# Reading an antibody's interface with a Mut7-C domain protein

The target is a ubiquitin Mut7-C domain-containing protein from an Anaerolineae bacterium, or possibly one domain of it. Its binding site lies mainly on β-strands, with neighbouring loops and a short stretch of helix.

Target sequence: MQKVSEVEVTFQLHTILQVQTPNGRITALRHRMVNGQSIEDALQDLGIQISPEETLIVVNRQNVGVDYQPKDGDVIHLIPAIAGG

Starting antibody Fv: VH: DVQLQESGPSLVKPSQTLSLTCSVTGDSISDSIYSWIRKFPGNRLEYMGYVEPYGGTNYNPSLKSRISITRDTSKNQYYLDLNSVTTEDTATYYCANDKTGYWGQGTLVTVSA VL: DIVLTQSPATLSVTPGNSVSLSCRASQSVYDYLHWYQQKSHESPRLLIKYASERMSGIPSRFSGSGSGTDFTLSINSVETEDFGMYFCQQDFIAPFTFGGGTKLEIK

This is the structural model for those sequences.
Amino acid sequence: MQKVSEVEVTFQLHTILQVQTPNGRITALRHRMVNGQSIEDALQDLGIQISPEETLIVVNRQNVGVDYQPKDGDVIHLIPAIAGG
Amino acid sequence: DVQLQESGPSLVKPSQTLSLTCSVTGDSISDSIYSWIRKFPGNRLEYMGYVEPYGGTNYNPSLKSRISITRDTSKNQYYLDLNSVTTEDTATYYCANDKTGYWGQGTLVTVSA
Amino acid sequence: DIVLTQSPATLSVTPGNSVSLSCRASQSVYDYLHWYQQKSHESPRLLIKYASERMSGIPSRFSGSGSGTDFTLSINSVETEDFGMYFCQQDFIAPFTFGGGTKLEIK
Repeated sequence: MQKVSEVEVTFQLHTILQVQTPNGRITALRHRMVNGQSIEDALQDLGIQISPEETLIVVNRQNVGVDYQPKDGDVIHLIPAIAGG
Repeated sequence: DVQLQESGPSLVKPSQTLSLTCSVTGDSISDSIYSWIRKFPGNRLEYMGYVEPYGGTNYNPSLKSRISITRDTSKNQYYLDLNSVTTEDTATYYCANDKTGYWGQGTLVTVSA
Repeated sequence: DIVLTQSPATLSVTPGNSVSLSCRASQSVYDYLHWYQQKSHESPRLLIKYASERMSGIPSRFSGSGSGTDFTLSINSVETEDFGMYFCQQDFIAPFTFGGGTKLEIK
């Protein structure tokens, strides 16, 4: 069982943010983190670098900032921004 | 406790669409990630895909565009459609709750002329 | 796809003896490796989550260890109800994958 002080999230990577590896394209990945840590902390732990002006972060169909604190079971979508390509 | 029950036809002809229903009790399908997994003859398991609480999906690329997972939150059910089946799709199909690791009883689907 | 290789494919054991089952991942899955048991005519049952965290109701004779690419499920003093199939599963990177299984059978 997950400890009470931890949450598990799923990062869903979209389009150009999907990473091609020798073992296939990464479309989603799991991350267990301390309750109260932010998306920014999670991305740093995973080694995922995003450009804030080029990336939308969506949780529960709402845009959030990197300072959002995920809840257990959240699916966090990383989506390339629409602006002029 | 979450309980899951698969239902649908046990026999499907090649080239048809395999359609299954998972009925969920003890949890709302809007509160967890729910998945479809199949077990082939010979005990090989394949994770087919999932639907998230707000309706987004993630599918195993091995199934390409043949798979669709949909849901009806008013019935607390989610569905598997697998198009253009062949005999190689013969398997026991399970629905499962990602958070708890609970699986349904499984339903054997045979694809045969 | 991350390939999980389980060995041995079949493990014959006399009840009361201890066994270890191996799962090796083709790349690091950190501790996102889970163990399922499936007995004949039953659905899989989650035994161990996150490599070593025993689920509620699972007997203490089951334990898991490892991280990264090499994982072990240990069963101390195997009981007759333990015979069946054992699968490892990773859910670090989609598509999530299962190992080929180890059949635990009576010697």

Numbering runs sequentially along each chain, without an antibody numbering scheme. All structures and binding outcomes here are computed estimates, and none has been measured. Each step alters the incumbent, the best design so far, and is compared with it.

## Step 1. Heavy-chain E52D and Y54D

Problem: In CDR-H2, E52 packs against target V75 and hydrogen-bonds to H77, while Y54 rests on target N60 and R61. How would E52D with Y54D alter engagement?

Solution: Predicted engagement strengthens, and both changes enter the incumbent. D52 keeps the glutamate's contacts, while D54 adds hydrogen bonds to the target backbone at N60 and R61. Shorter side chains may fit more snugly, but neither change can be credited alone.

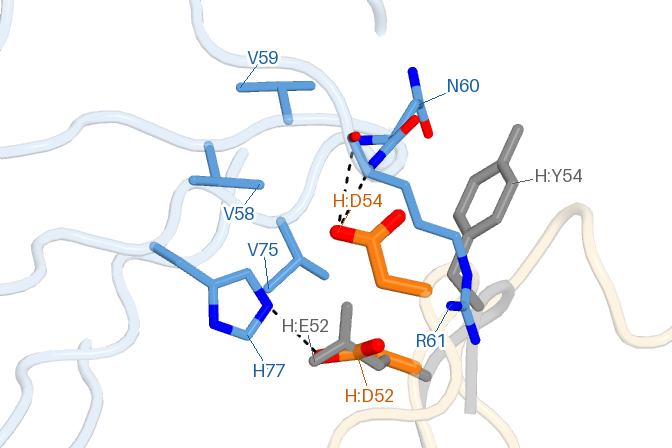
Heavy-chain E52D and Y54D near target N60, R61, V75 and H77, with old side chains gray, new ones orange and target residues blue. These views use one predicted model apiece and draw its polar contacts as dashes; the text goes by what most predictions agree on, which may be fewer bonds.

## Step 2. Heavy-chain Y50D and K99Q

Problem: Y50 in CDR-H2 hydrogen-bonds to target Q12, and K99 in CDR-H3 forms a salt bridge with target D72. Would binding be better or worse after Y50D and K99Q?

Solution: Far worse, by prediction, and the complex cannot be modelled reliably. Aspartate lacks tyrosine's reach and glutamine lacks lysine's charge, so either could be responsible.

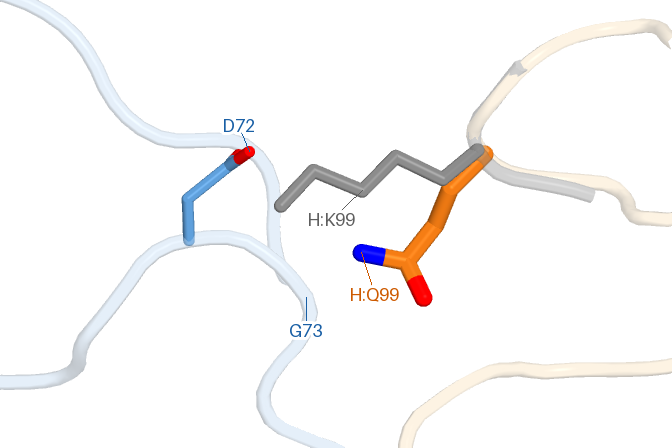
Heavy-chain K99Q near target D72 and G73.

## Step 3. Light-chain Y32R

Problem: Y32 in CDR-L1 lies against target R30, H31 and R32, hydrogen-bonding to the backbone of the last. Would Y32R count as affinity-maturing?

Solution: No, predicted affinity erodes sharply. The arginine pairs with target E8 but also crowds target R30, where repulsion probably outweighs the new salt bridge.

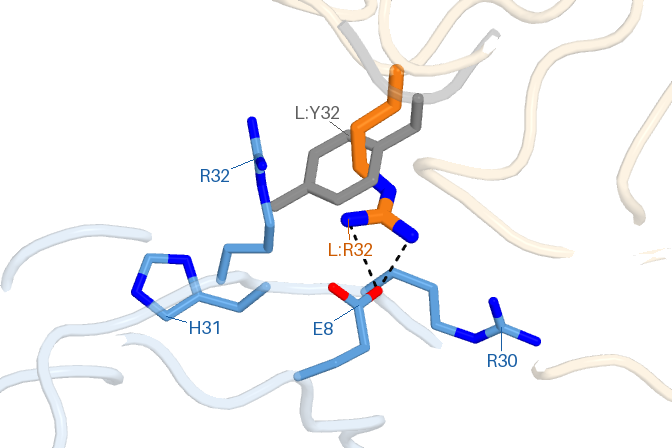
Light-chain Y32R beside target E8, R30, H31 and R32.

## Step 4. Light-chain Y32S and Y50K

Problem: Y32 covers target R30 through R32, while Y50 in CDR-L2 touches target R32 and hydrogen-bonds to E8. What would Y32S with Y50K do to engagement?

Solution: Modelled engagement weakens greatly, and no dependable pose emerges. Lost packing or a lysine near target R32 could be to blame, but the changes cannot be separated.

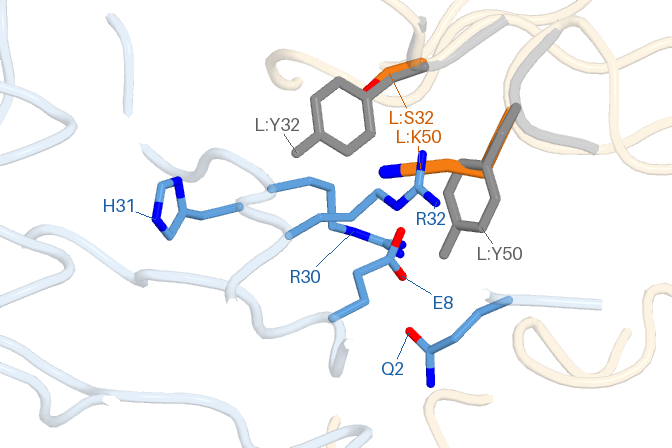
Light-chain Y32S and Y50K, overlaid on the incumbent's pose, near target E8, R30 and R32.

## Step 5. Light-chain Y32D

Problem: The incumbent still has Y32 against target R30, H31 and R32. Would it bind better or worse with Y32D?

Solution: Far worse, in the model. The aspartate gives up that packing and sits near the likewise negative target E8. Flanked by E8 and R30, this position seems to disfavor either charge.

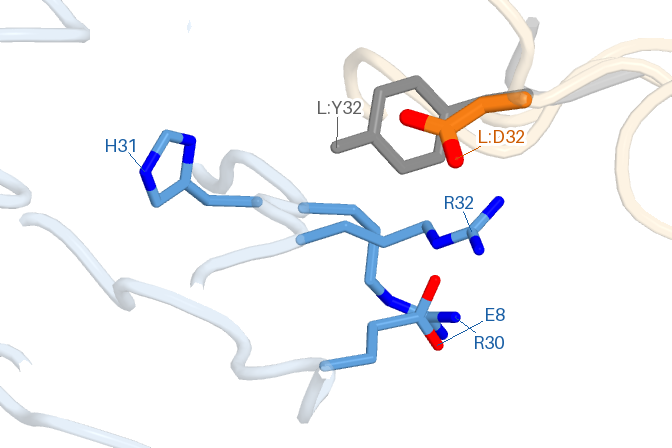
Light-chain Y32D near target E8, R30, H31 and R32.

## Step 6. Heavy-chain I33E and light-chain Q27Y

Problem: Heavy-chain I33 in CDR-H1 packs against target V75, and light-chain Q27 in CDR-L1 hydrogen-bonds to target N23. Would I33E with Q27Y mature affinity?

Solution: No, computed affinity falls steeply, and the antibody's placement becomes uncertain. A charge against valine is plausibly costly, though the bulky tyrosine may also contribute.

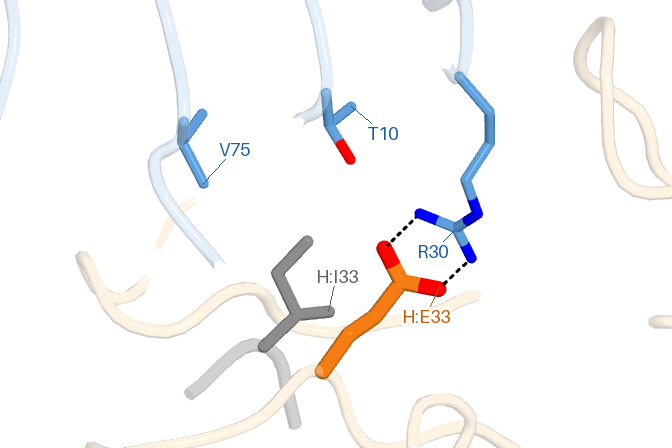
Heavy-chain I33E near target T10, R30 and V75.

## Step 7. Light-chain F96D

Problem: F96 in CDR-L3 packs against target R30. How would F96D affect engagement?

Solution: It is predicted to weaken it. Although aspartate could in principle pair with arginine, D96 makes no lasting target contact. It is probably too short to replace the ring.

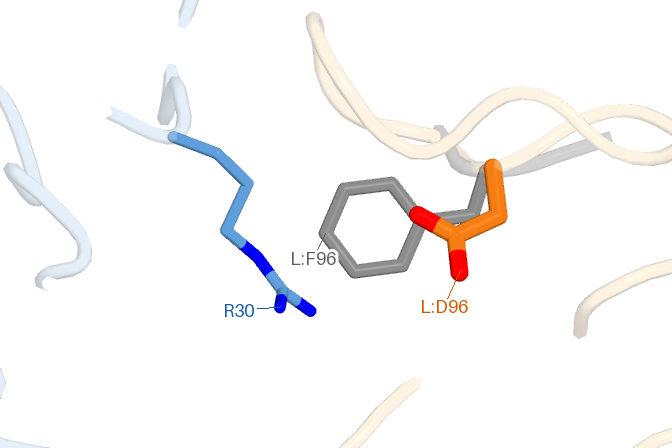
Light-chain F96D near target R30.

## Step 8. Light-chain Y32N

Problem: Y32 offers a ring to target R30 through R32 and a hydrogen bond to their backbone. Would binding be better or worse after Y32N?

Solution: Neither, it is expected to be similar, so tyrosine stays. N32 only grazes target R30, while heavy-chain I33 and Y50 gain packing on target T10 and Q12. The ring appears dispensable when a neutral amide replaces it.

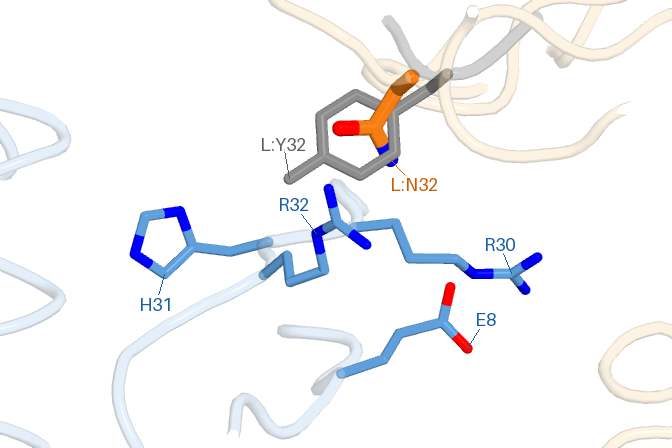
Light-chain Y32N beside target E8, R30, H31 and R32.

## Step 9. Heavy-chain P53V

Problem: P53 in CDR-H2 only brushes target N60 and V75. Would P53V be an affinity-maturing change?

Solution: No, it erodes predicted affinity. Valine packs against target V75, so the contacts do not explain the loss. Proline may help hold the loop's shape.

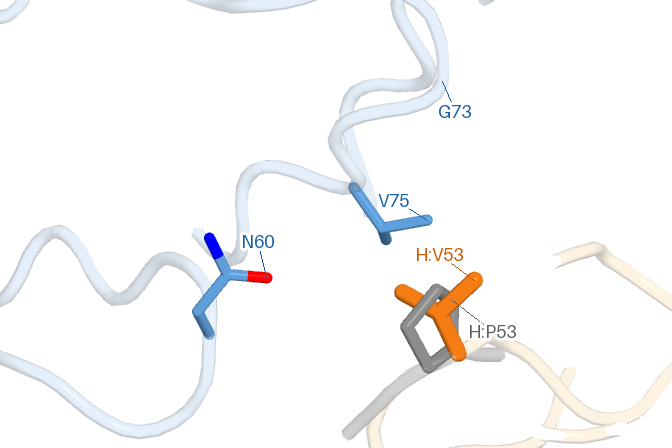
Heavy-chain P53V near target N60, G73 and V75.

## Step 10. Heavy-chain D52P

Problem: D52 touches target V75 and hydrogen-bonds to H77. How would D52P alter engagement?

Solution: Computed engagement weakens markedly. Proline still touches V75 but makes no bond to H77. Heavy-chain D54 also loses packing and a backbone hydrogen bond at target R61, and I33 leaves V75. These wider losses suggest a distorted loop.

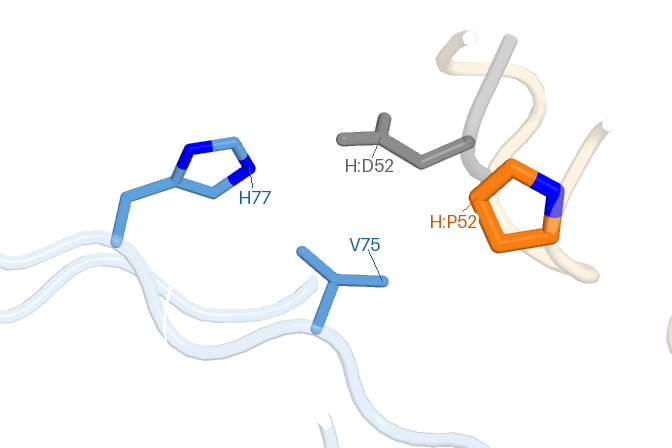
Heavy-chain D52P beside target V75 and H77.

## Step 11. Light-chain Y32L

Problem: Y32 packs along target R30 through R32, with a hydrogen bond to the backbone. Would the antibody bind better or worse after Y32L?

Solution: Better, by prediction, and L32 joins the incumbent. Leucine packs against target R30 and R32 without the hydrogen bond. Heavy-chain T57 replaces N58 in bonding to target Q12. A compact, uncharged side chain may suit the arginines' hydrocarbon stems.

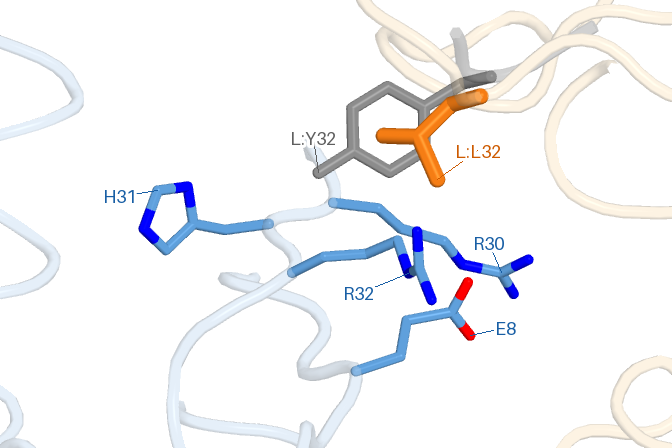
Light-chain Y32L beside target E8, R30, H31 and R32.

## Step 12. Heavy-chain N58D

Problem: N58 in CDR-H2 hydrogen-bonds to target T27. Would N58D mature affinity?

Solution: No, predicted affinity stays about flat, and N58 remains. Aspartate bonds to both T27 and Q12, but heavy-chain T57 loses its own bond to Q12, which looks like an even trade.

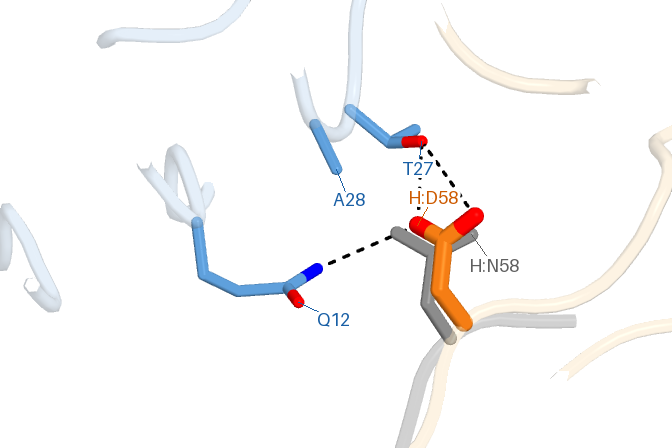
Heavy-chain N58D near target Q12, T27 and A28.

## Step 13. Heavy-chain D52S

Problem: D52 still contacts target V75 and hydrogen-bonds to H77. What would D52S do to engagement?

Solution: It leaves modelled engagement about the same, so D52 stays. Serine keeps the V75 contact, and heavy-chain D54 takes over the bond to H77. Position 52 apparently needs no charge, at least with this neighbour available.

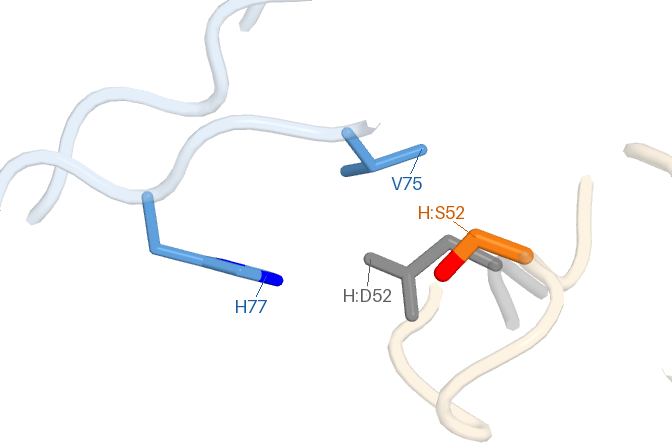
Heavy-chain D52S beside target V75 and H77.

## Step 14. Heavy-chain P53N and light-chain Y50D

Problem: Heavy-chain P53 lightly touches target R61 and V75. Light-chain Y50 packs against target E8 and R32 and hydrogen-bonds to E8. Would binding be better or worse after P53N and Y50D?

Solution: Far worse, as computed. N53 bonds to the backbone of target G73, and D50 pairs with target R32 but sits near E8. Repulsion there, loss of the proline, or both may outweigh the new bonds.

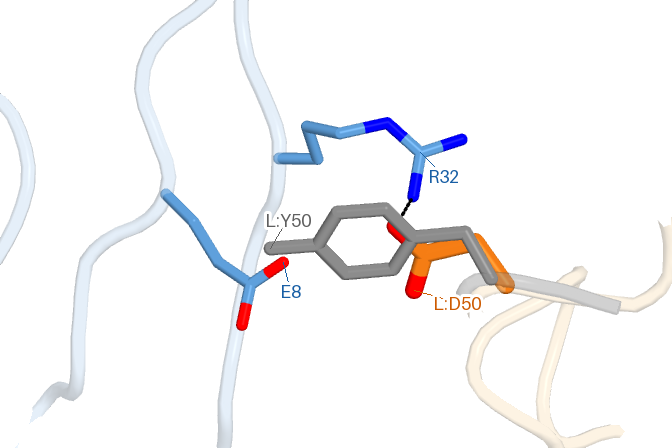
Light-chain Y50D near target E8 and R32.

## Step 15. Light-chain Y30R

Problem: Y30 in CDR-L1 makes no consistent target contact. Would Y30R count as affinity-maturing?

Solution: Yes, it matures predicted affinity and is carried into the incumbent. The arginine forms a salt bridge with target D45 and hydrogen-bonds to its backbone, while light-chain F92 gains packing on target L46. A long, positive side chain seems to extend the interface onto the helix.

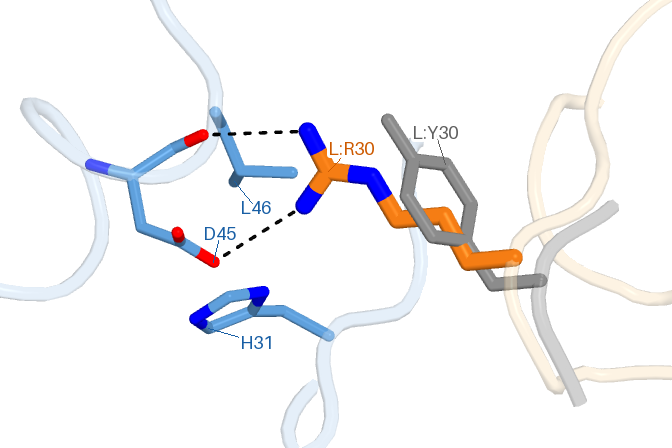
Light-chain Y30R near target H31, D45 and L46.

## Step 16. Heavy-chain D54F

Problem: D54 rests on target N60 and R61, with its backbone hydrogen-bonded to R61. How would D54F affect engagement?

Solution: Predicted engagement is essentially unchanged, and D54 is kept. Phenylalanine packs against the same residues without the hydrogen bond, suggesting that this position accepts quite different chemistries.

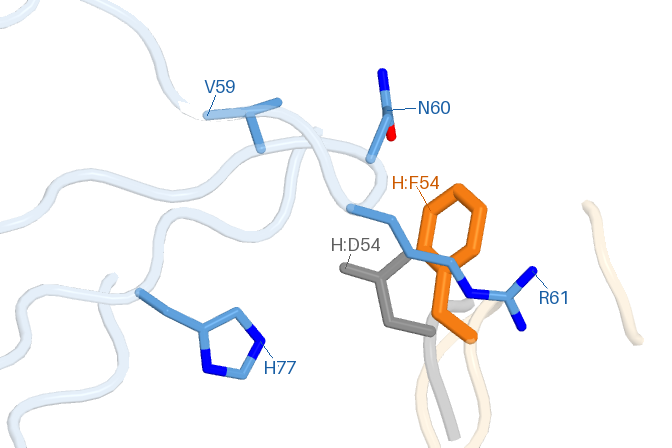
Heavy-chain D54F near target N60, R61 and H77.

## Step 17. Light-chain R30I

Problem: Light-chain R30 holds target D45 through a salt bridge and a hydrogen bond. Would binding be better or worse after R30I?

Solution: Worse, the model indicates, so arginine stays. Isoleucine finds no stable contact, and light-chain F92 loses target L29 and L46. This supports the inference that reach and positive charge matter here.

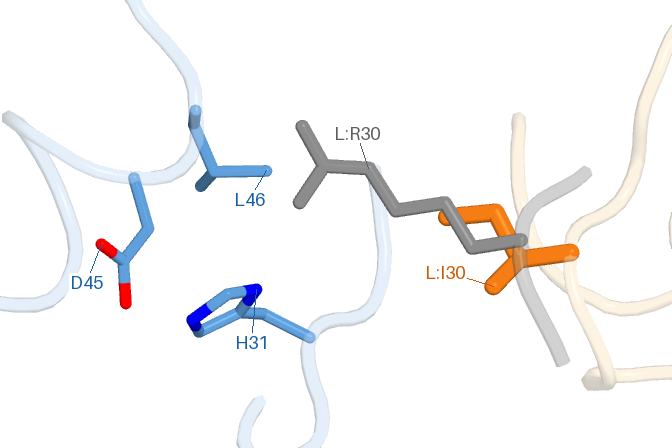
Light-chain R30I near target H31, D45 and L46.

## The resulting design

The best design carries heavy-chain E52D and Y54D with light-chain Y30R and Y32L. Its interface is confidently modelled, and it is predicted to bind far better than the starting antibody.

Final sequence: VH: DVQLQESGPSLVKPSQTLSLTCSVTGDSISDSIYSWIRKFPGNRLEYMGYVDPDGGTNYNPSLKSRISITRDTSKNQYYLDLNSVTTEDTATYYCANDKTGYWGQGTLVTVSA VL: DIVLTQSPATLSVTPGNSVSLSCRASQSVRDLLHWYQQKSHESPRLLIKYASERMSGIPSRFSGSGSGTDFTLSINSVETEDFGMYFCQQDFIAPFTFGGGTKLEIK

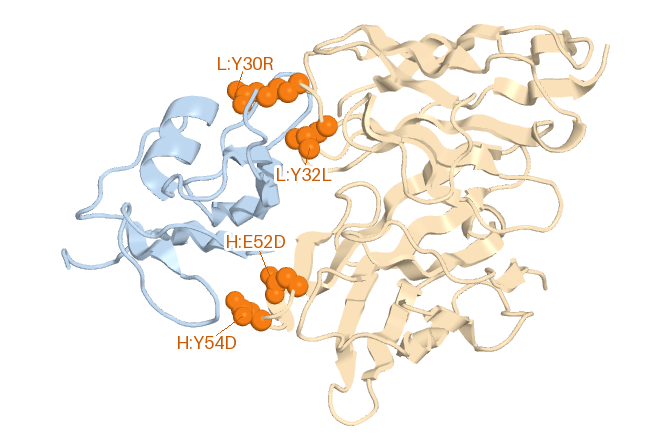
The final complex, with the target pale blue, the antibody pale orange and side chains that differ from the start as orange spheres.

## What this target wants

The predictions favor surrounding target R30 with both charge and packing: salt bridges from heavy-chain D98 and light-chain D91, and nonpolar contact from light-chain L32 and F96. At light-chain 32, leucine does best, asparagine matches tyrosine, and either charge is best avoided. Light-chain 30 favors an arginine reaching target D45.

Around target N60, R61, V75 and H77, the predictions favor preserving CDR-H2's shape, with proline at heavy-chain 53 but not at 52. Position 52 accepts aspartate or serine, 54 aspartate or phenylalanine, and 58 asparagine or aspartate.

Heavy-chain I33, Y50 and K99 and light-chain Q27 and Y50 are prudent to keep, though each is changed only alongside another residue. Finally, the predictions disfavor gaining a salt bridge by placing a side chain beside a like charge, a particular hazard among target E8, R30 and R32.